A minibinder for a bacterial cold-shock domain

A tryptophan lies exposed on one face of the target, beside a cluster of phenylalanines and flanked by lysines. The target is a bacterial CSD (cold-shock domain) protein, from a family known for binding single-stranded nucleic acids. Nothing here has been tested at the bench: all structures and all effects on binding are a model's predictions.

Target sequence: MAQGTVKWFNGAKGFGFITPEGGGADLFVHSSALGGDLQRLEDGQSVRFTVTQGAKGLQATEVSTC

Starting binder sequence: SEGEKELDAFLDELPKMVSEIGVLLEAKDFREARRILRRLVRKYRRIARKNRNNPELRKDLKQARDVLRYLRIQIRDAEEEAEEEEEQD

Backbone model:
């Protein structure tokens, strides 16, 4: 489980980016990967997430608020 | 405007292409992943050129550019990882 901050999230289109804590490349997130009752993210929001092995870090999954 | 509609449709396309490229990278089909990325970059450049002086579209253009930069990095890194695995066999 990794942590990061939402760089931006486009609510109308349902995707955005997370900047991982500690550095590294920004990670794509789609609204379908939001866990629980989350429907969208807000810019600057602190999140936890999983990077899937199959996607080799292409998308964040199981995204939740910290 | 025509530029707004084109960019809107492009932004709708991007999440689908991220998923499609992800599948291709998993299958180690880097040539096809790059072909799709090249098509997306050409389309982005055309849309951005048409709209470079439209401040209302600046945010959406930056968001689209962020996605394309991300995809370029992911393809490069996935191919490098695959090559390293082959060299260690």
């Amino acid at each position: 489980m990794a942590q990061g901050t939402v760089k931006w999230f486009n609510g109308a289109k349902g995707f955005g980016f997370i900047t991982p804590e500690g550095g590294g490349a920004d990670l794509f997130v789609h609204s379908s990967a939001l866990g629980g009752d989350l429907q969208r993210l807000e810019d600057g929001q602190s999140v936890r997430f999983t990077v899937t092995q199959g996607a080799k870090g292409l998308q964040a999954t199981e995204v939740s608020t910290c | 405007s025509e530029g707004e509609k084109e960019l809107d449709a492009f932004l709708d396309e991007l999440p689908k292409m991220v998923s499609e490229i992800g599948v291709l990278l998993e299958a180690k089909d880097f040539r096809e992943a790059r072909r799709i990325l090249r098509r997306l970059v050409r389309k982005y450049r055309r849309i951005a050129r048409k709209n470079r002086n439209n401040p209302e579209l600046r945010k959406d253009l930056k968001q689209a550019r962020d996605v394309l930069r991300y995809l370029r990095i992911q393809i490069r890194d996935a191919e490098e990882e695959a090559e390293e695995e082959e060299e260690q066999d």

The 89-residue binder meets the target with helices 1 and 3. Each design is made from the best one so far, called the parent, and compared with it. All mutations are in the binder.

1. K28R leaves the binder about as likely to bind, by the model. Binder position 28 is in a loop, where neither lysine nor arginine makes steady contact with the target. The swap also preserves the positive charge. The parent stays.

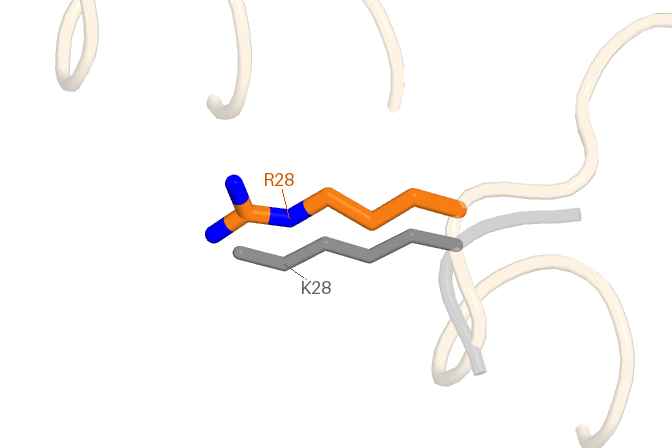
K28R, with no target residue near enough to draw; close-ups show the old side chain in gray, the new one in orange and target residues in blue. Here and below, any dashes link polar atoms that lie close in one sampled model; the text goes by what most predictions agree on, which may be fewer bonds.

2. D12N is computed to be neutral and is not kept. Asp12, on helix 1, rests against the target's Lys13 and forms a salt bridge with it. Asparagine keeps the touch without the charge, so this bridge seems dispensable, perhaps because the binder's Asp8 pairs with the same lysine.

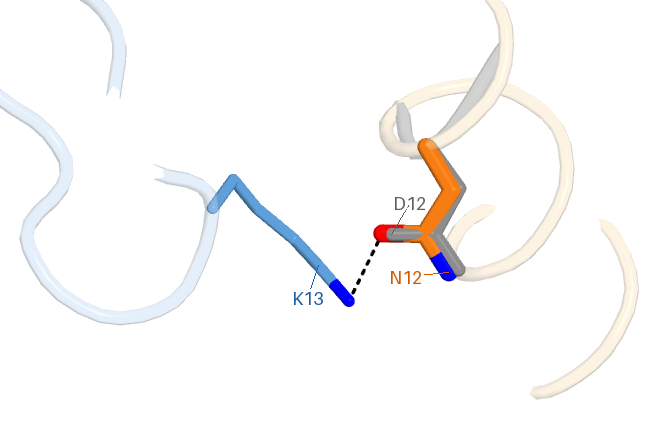
D12N beside the target's Lys13.

3. For E81A, the computed result is essentially unchanged. Position 81, late in helix 3, has no lasting contact with the target as either glutamate or alanine, so trimming it removes nothing from the interface. The parent remains.

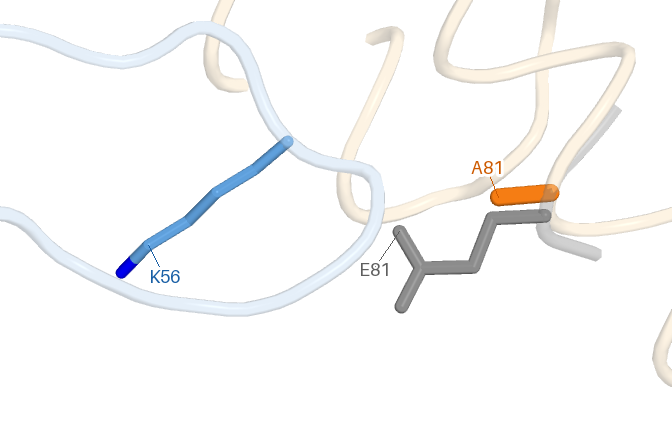
E81A, shown with the target's Lys56.

4. P15E+Y70V is far less likely to bind, by the model, and is dropped. On helix 1, Glu15 retains proline's contact with the target's Phe15 and adds a hydrogen bond to its His30. On helix 3, Tyr70 spreads over the target's Phe17, Asp26, Leu27, Phe28 and Leu58, hydrogen bonding to the Leu58 backbone, whereas valine reaches only Phe17. Losing the ring is a plausible cause, though the two mutations are not separated.

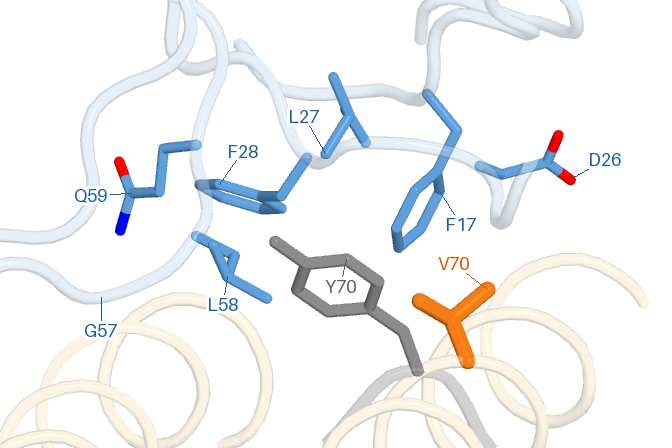
Y70V among target residues including Phe17, Phe28 and Leu58.

5. Q63M+Y70D is computed to be unfavorable. Gln63, on helix 3, lies against the target's Trp8 and hydrogen bonds to its Asn10; methionine touches both but loses the bond. Asp70 keeps only Phe17 of tyrosine's partners and brings a charge to a largely nonpolar patch. Either change could be costly, and a new salt bridge from the binder's Lys59 to the target's Asp43 does not compensate. The parent stands.

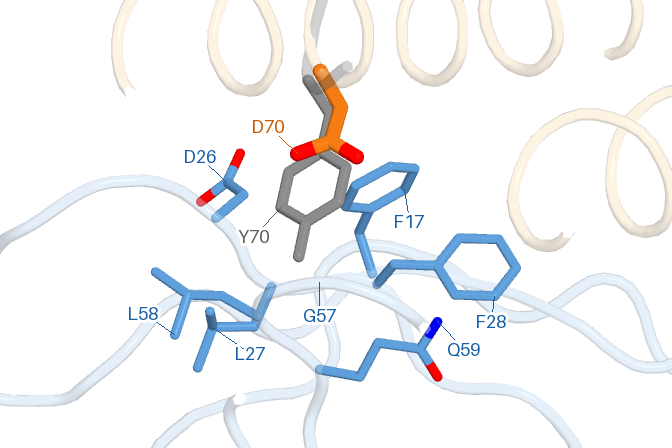
Y70D with the target's Phe17, Asp26, Phe28, Leu58 and nearby residues.

6. With D12L+V67K, the binder is much less likely to bind, by the model, and both mutations are discarded. The model cannot place this design reliably, so there are no new contacts to read. In the parent, Val67 of helix 3 sits against the target's Phe15 and Phe17. Since Asp12 can give up its charge, suspicion falls on forcing a lysine into this aromatic patch, but leucine's share is unknown.

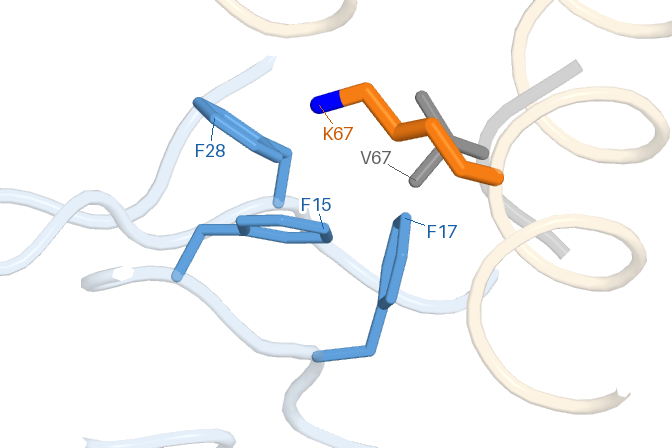
V67K near the target's Phe15, Phe17 and Phe28.

7. E26F makes no appreciable computed difference. The binder's Glu26, on helix 1, touches Gly54 in a target loop. Phenylalanine extends that contact to Ala55, while the binder's Gln74 loses touch with the target's Leu58. The added nonpolar surface brings no net gain and is not adopted.

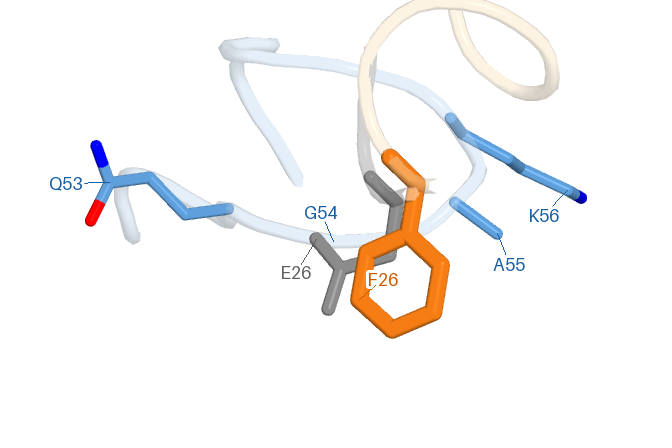
E26F beside the target's Gln53, Gly54, Ala55 and Lys56.

8. L25A+E26A is also computed to be neutral. The binder's Leu25 only grazes the target's Leu58, and Ala25 has no steady contact. Ala26 touches the target's Ala55 in place of Gly54, and the binder's Gln74 trades its packing against Leu58 for a hydrogen bond to that residue's backbone. Neither long side chain appears essential, and the parent is retained.

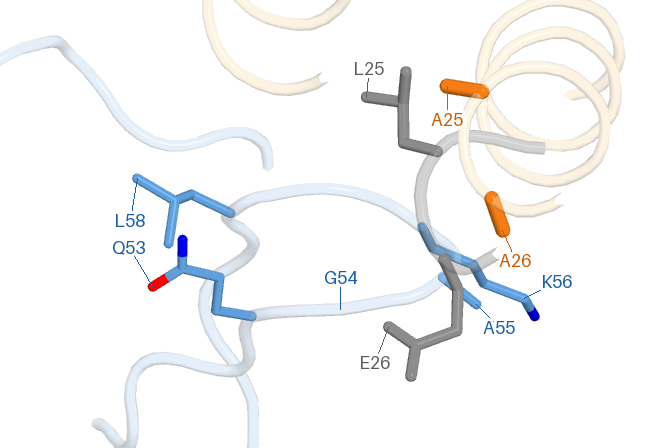
L25A+E26A with the target's Gln53 to Lys56 and Leu58.

9. The model finds E26R+Q63L far less likely to bind, so it is set aside. The binder's Arg26 contacts the target's Ala55 instead of Gly54. Leu63 touches the target's Trp8, Phe15 and Phe17 but gives up glutamine's hydrogen bond to Asn10, which bonds to the binder's Asp60 instead. Position 26 has been tolerant, so Leu63 is the likelier cause, although arginine's charge could also matter. Extra nonpolar contact does not guarantee a better design.

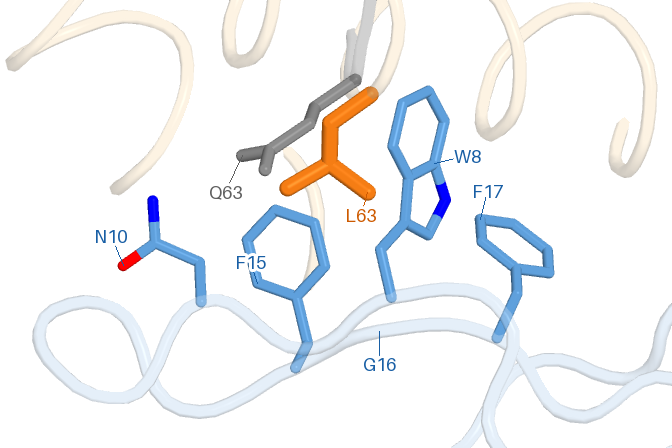
Q63L with the target's Trp8, Asn10, Phe15 and Phe17.

10. E26Y is about as likely to bind as the parent, by the model, and is not carried forward. Tyrosine leans on the target's Ala55 rather than Gly54, and the binder's Gln74 again switches to bonding with the Leu58 backbone. Acidic, small and aromatic residues all seem acceptable at this edge of the interface.

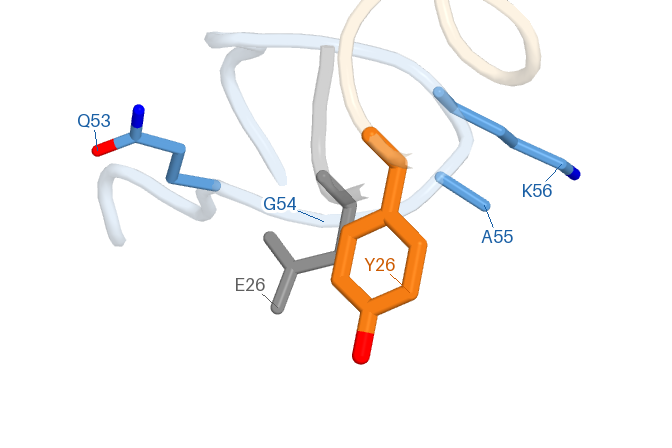
E26Y next to the target's Gln53, Gly54, Ala55 and Lys56.

11. The pair D66W+Q74G, both on helix 3, is computed to be unfavorable. Asp66 forms a salt bridge with the target's Lys7, hydrogen bonds to Trp8, and lies against Trp8 and Phe17. Tryptophan touches the same residues but makes neither polar link. Gly74 nearly loses glutamine's contact with the target's Leu58, and glycine tends to destabilize helices. Either loss could explain the result, and the parent stays.

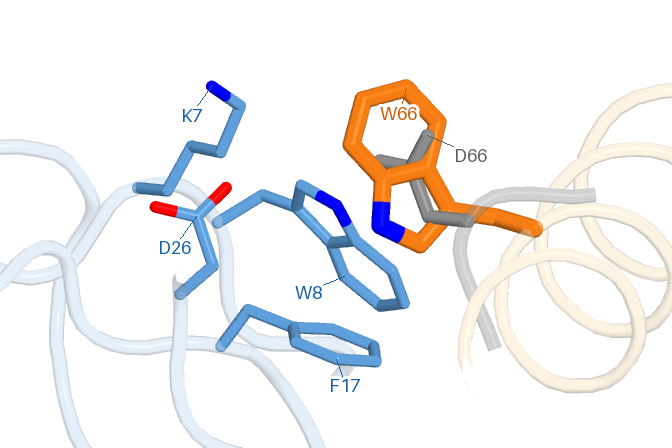
D66W with the target's Lys7, Trp8, Phe17 and Asp26.

12. V67A+I73R is more likely to bind, by the model, and becomes the parent. Ala67 keeps valine's contact with the target's Phe17 but lets go of Phe15. Further along helix 3, Ile73 has no steady partner, whereas Arg73 reaches the target's Ala25 and hydrogen bonds to the backbone of its Asp26. The binder's Gln74 moves from the target's Leu58 to Gly57. A smaller residue may let the helix settle, or arginine's reach may help; neither mutation is tested alone.

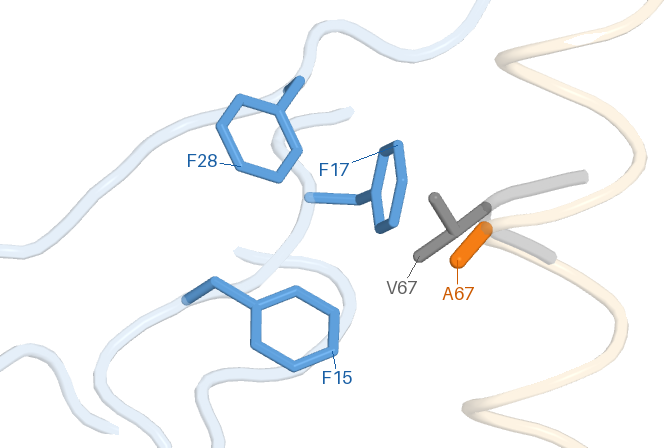
V67A facing the target's Phe15, Phe17 and Phe28.

13. Y70E is computed to be unfavorable and is rejected. In the new parent, Tyr70 contacts the target's Phe17 and Phe28 and bonds to the Leu58 backbone. Glutamate keeps only Phe17 and sits near the like charge of the target's Asp26. The binder shifts, and its Asp66 loses the salt bridge to Lys7. This single mutation supports the inference that position 70 suits a ring better than an acid.

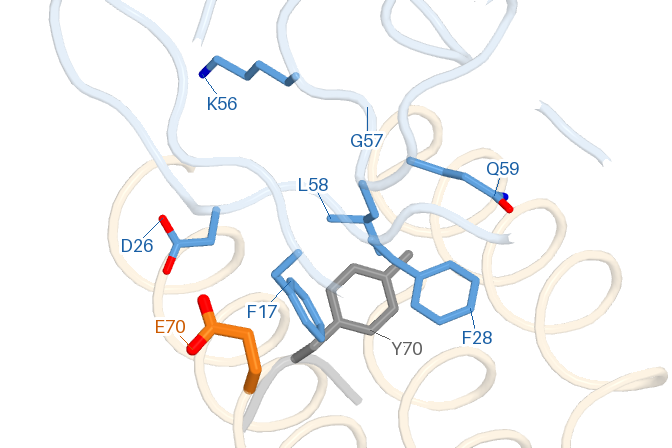
Y70E among target residues including Phe17, Asp26, Phe28 and Leu58.

14. By the model, D12W+D66I is less likely to bind, and the parent holds. Trp12 touches the target's Lys13, as aspartate does. Ile66 stays against the target's Trp8 and Phe17 but loses the Lys7 salt bridge and the Trp8 hydrogen bond. The binder's Arg73 also loses its backbone bond to the target. This echoes design 11 and suggests that Asp66's polar links matter, though each replacement comes with a second mutation.

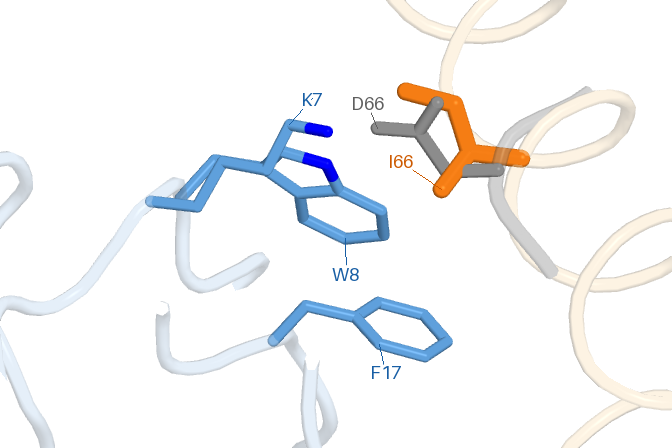
D66I with the target's Lys7, Trp8 and Phe17.

15. L14E is computed to be strongly unfavorable and is not kept. Leucine and glutamate alike only brush the target's Phe15, and the sole loss is between the binder's Gln74 and the target's Gly57. The contacts do not explain so large an effect. Leu14 may help hold helix 1 against the rest of the binder, where a partly buried charge would be costly.

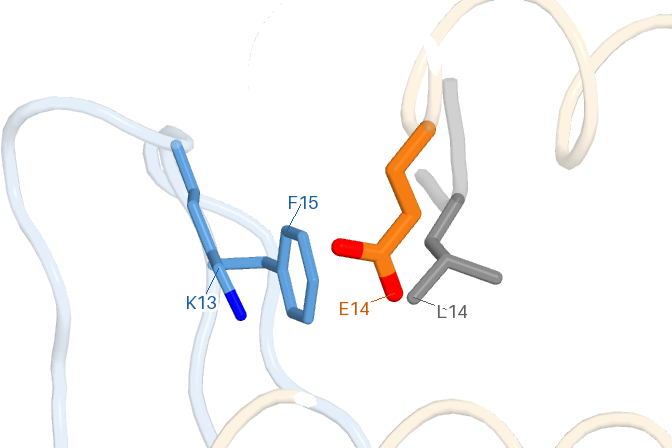
L14E near the target's Lys13 and Phe15.

16. V18W+A78W leaves the binder less likely to bind, by the model. Val18, on helix 1, touches the target's Phe28; tryptophan adds Leu58 and Gln59, with a hydrogen bond to the Leu58 backbone. On helix 3, Ala78 just skims the target's Ala55, while Trp78 lies against Lys56. However, the binder shifts, separating its Pro15 from the target's Phe15 and breaking the Asp66 bridge to Lys7. The added bulk may displace more than it contributes, and the parent remains.

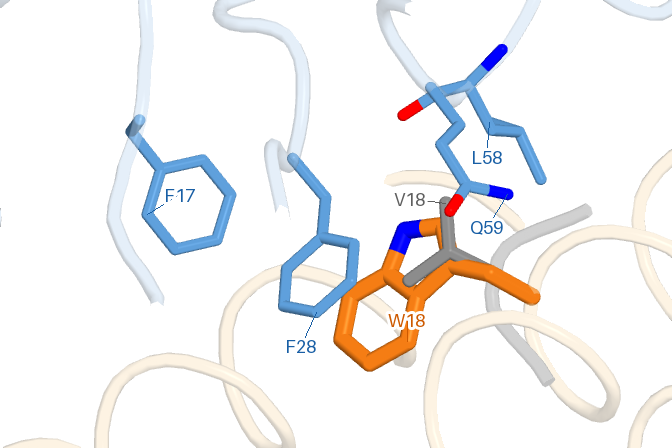
V18W with the target's Phe17, Phe28, Leu58 and Gln59, the old binder laid onto the new pose.

17. Y70H is computed to be favorable, and it becomes the parent. Histidine keeps tyrosine's contacts with the target's Phe17 and Phe28, adds Gly57 and Leu58, and hydrogen bonds to the backbone of Lys56 instead of Leu58. The smaller ring may fit closer to this loop while still covering the phenylalanines, which valine and the acids fail to do. The binder's Ala67 moves from Phe17 to Phe15, and its Val18 gains the target's Lys56. The improvement comes even though the binder's Arg73 loses its hydrogen bond and its Arg69 nears the like charge of the target's Lys7.

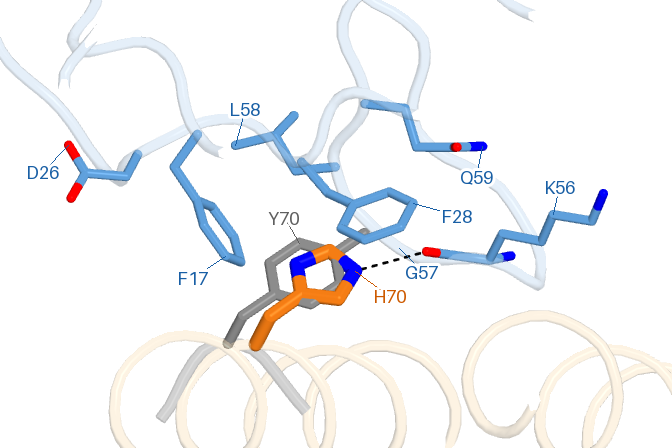
Y70H with target residues including Phe17, Phe28, Lys56, Gly57 and Leu58.

18. E20Q has no clear computed effect. Position 20, on helix 1, makes no steady contact with the target as glutamate or glutamine, so the lost charge has no partner to miss. The parent is unchanged.

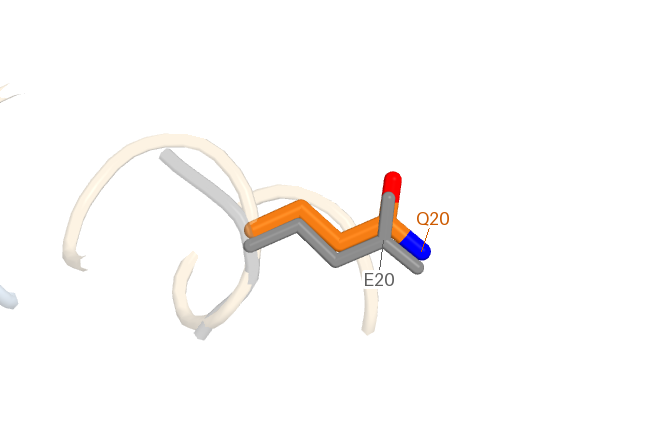
E20Q, with no target residue near enough to draw.

The best design overall is design 17, carrying V67A+Y70H+I73R. By the model it is far more likely to bind than the starting design, and its interface is predicted with confidence.

Final binder sequence: SEGEKELDAFLDELPKMVSEIGVLLEAKDFREARRILRRLVRKYRRIARKNRNNPELRKDLKQARDALRHLRRQIRDAEEEAEEEEEQD

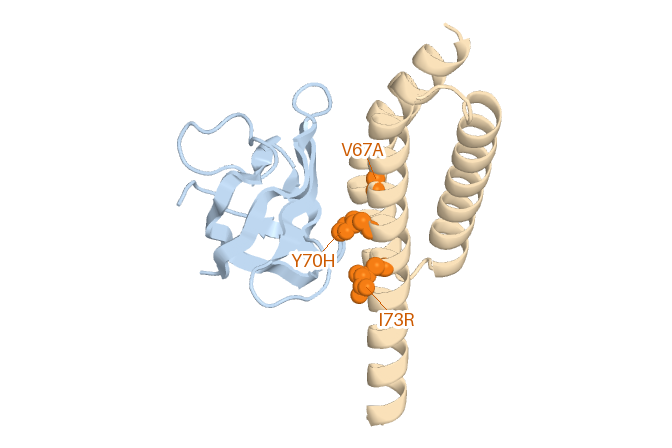
The final complex, with the target in pale blue, the binder in pale orange and the side chains that differ from the start as orange spheres.

The predictions favor a binder whose helix 3 covers the target's aromatic face and makes polar links around its rim. Binder position 70 is best served by a ring that can hydrogen bond, histidine ahead of tyrosine, lying on the target's Phe17 and Phe28 and reaching the loop backbone. Beside the target's Trp8, the favored designs keep Asp66 to pair with Lys7 and Gln63 to bond with Asn10. A small nonpolar residue at 67 and a long arginine at 73 are favored as a pair. In the final model, the binder's Gln74 and Asp77 add hydrogen bonds to the target's Ala55 backbone and Gln53, respectively.

On helix 1, the predictions favor keeping Leu14, with compact Pro15 and Val18 against the target's Phe15 and Phe28, and Asp8 paired with its Lys13. Binder positions 20, 25, 26, 28 and 81 appear to allow some freedom, as does the charge at 12. The model argues against an acid at 14 or 70. Less certainly, because the evidence comes from paired mutations, it also argues against valine at 70, lysine at 67, nonpolar replacements at 63 and 66, and tryptophans at 18 and 78.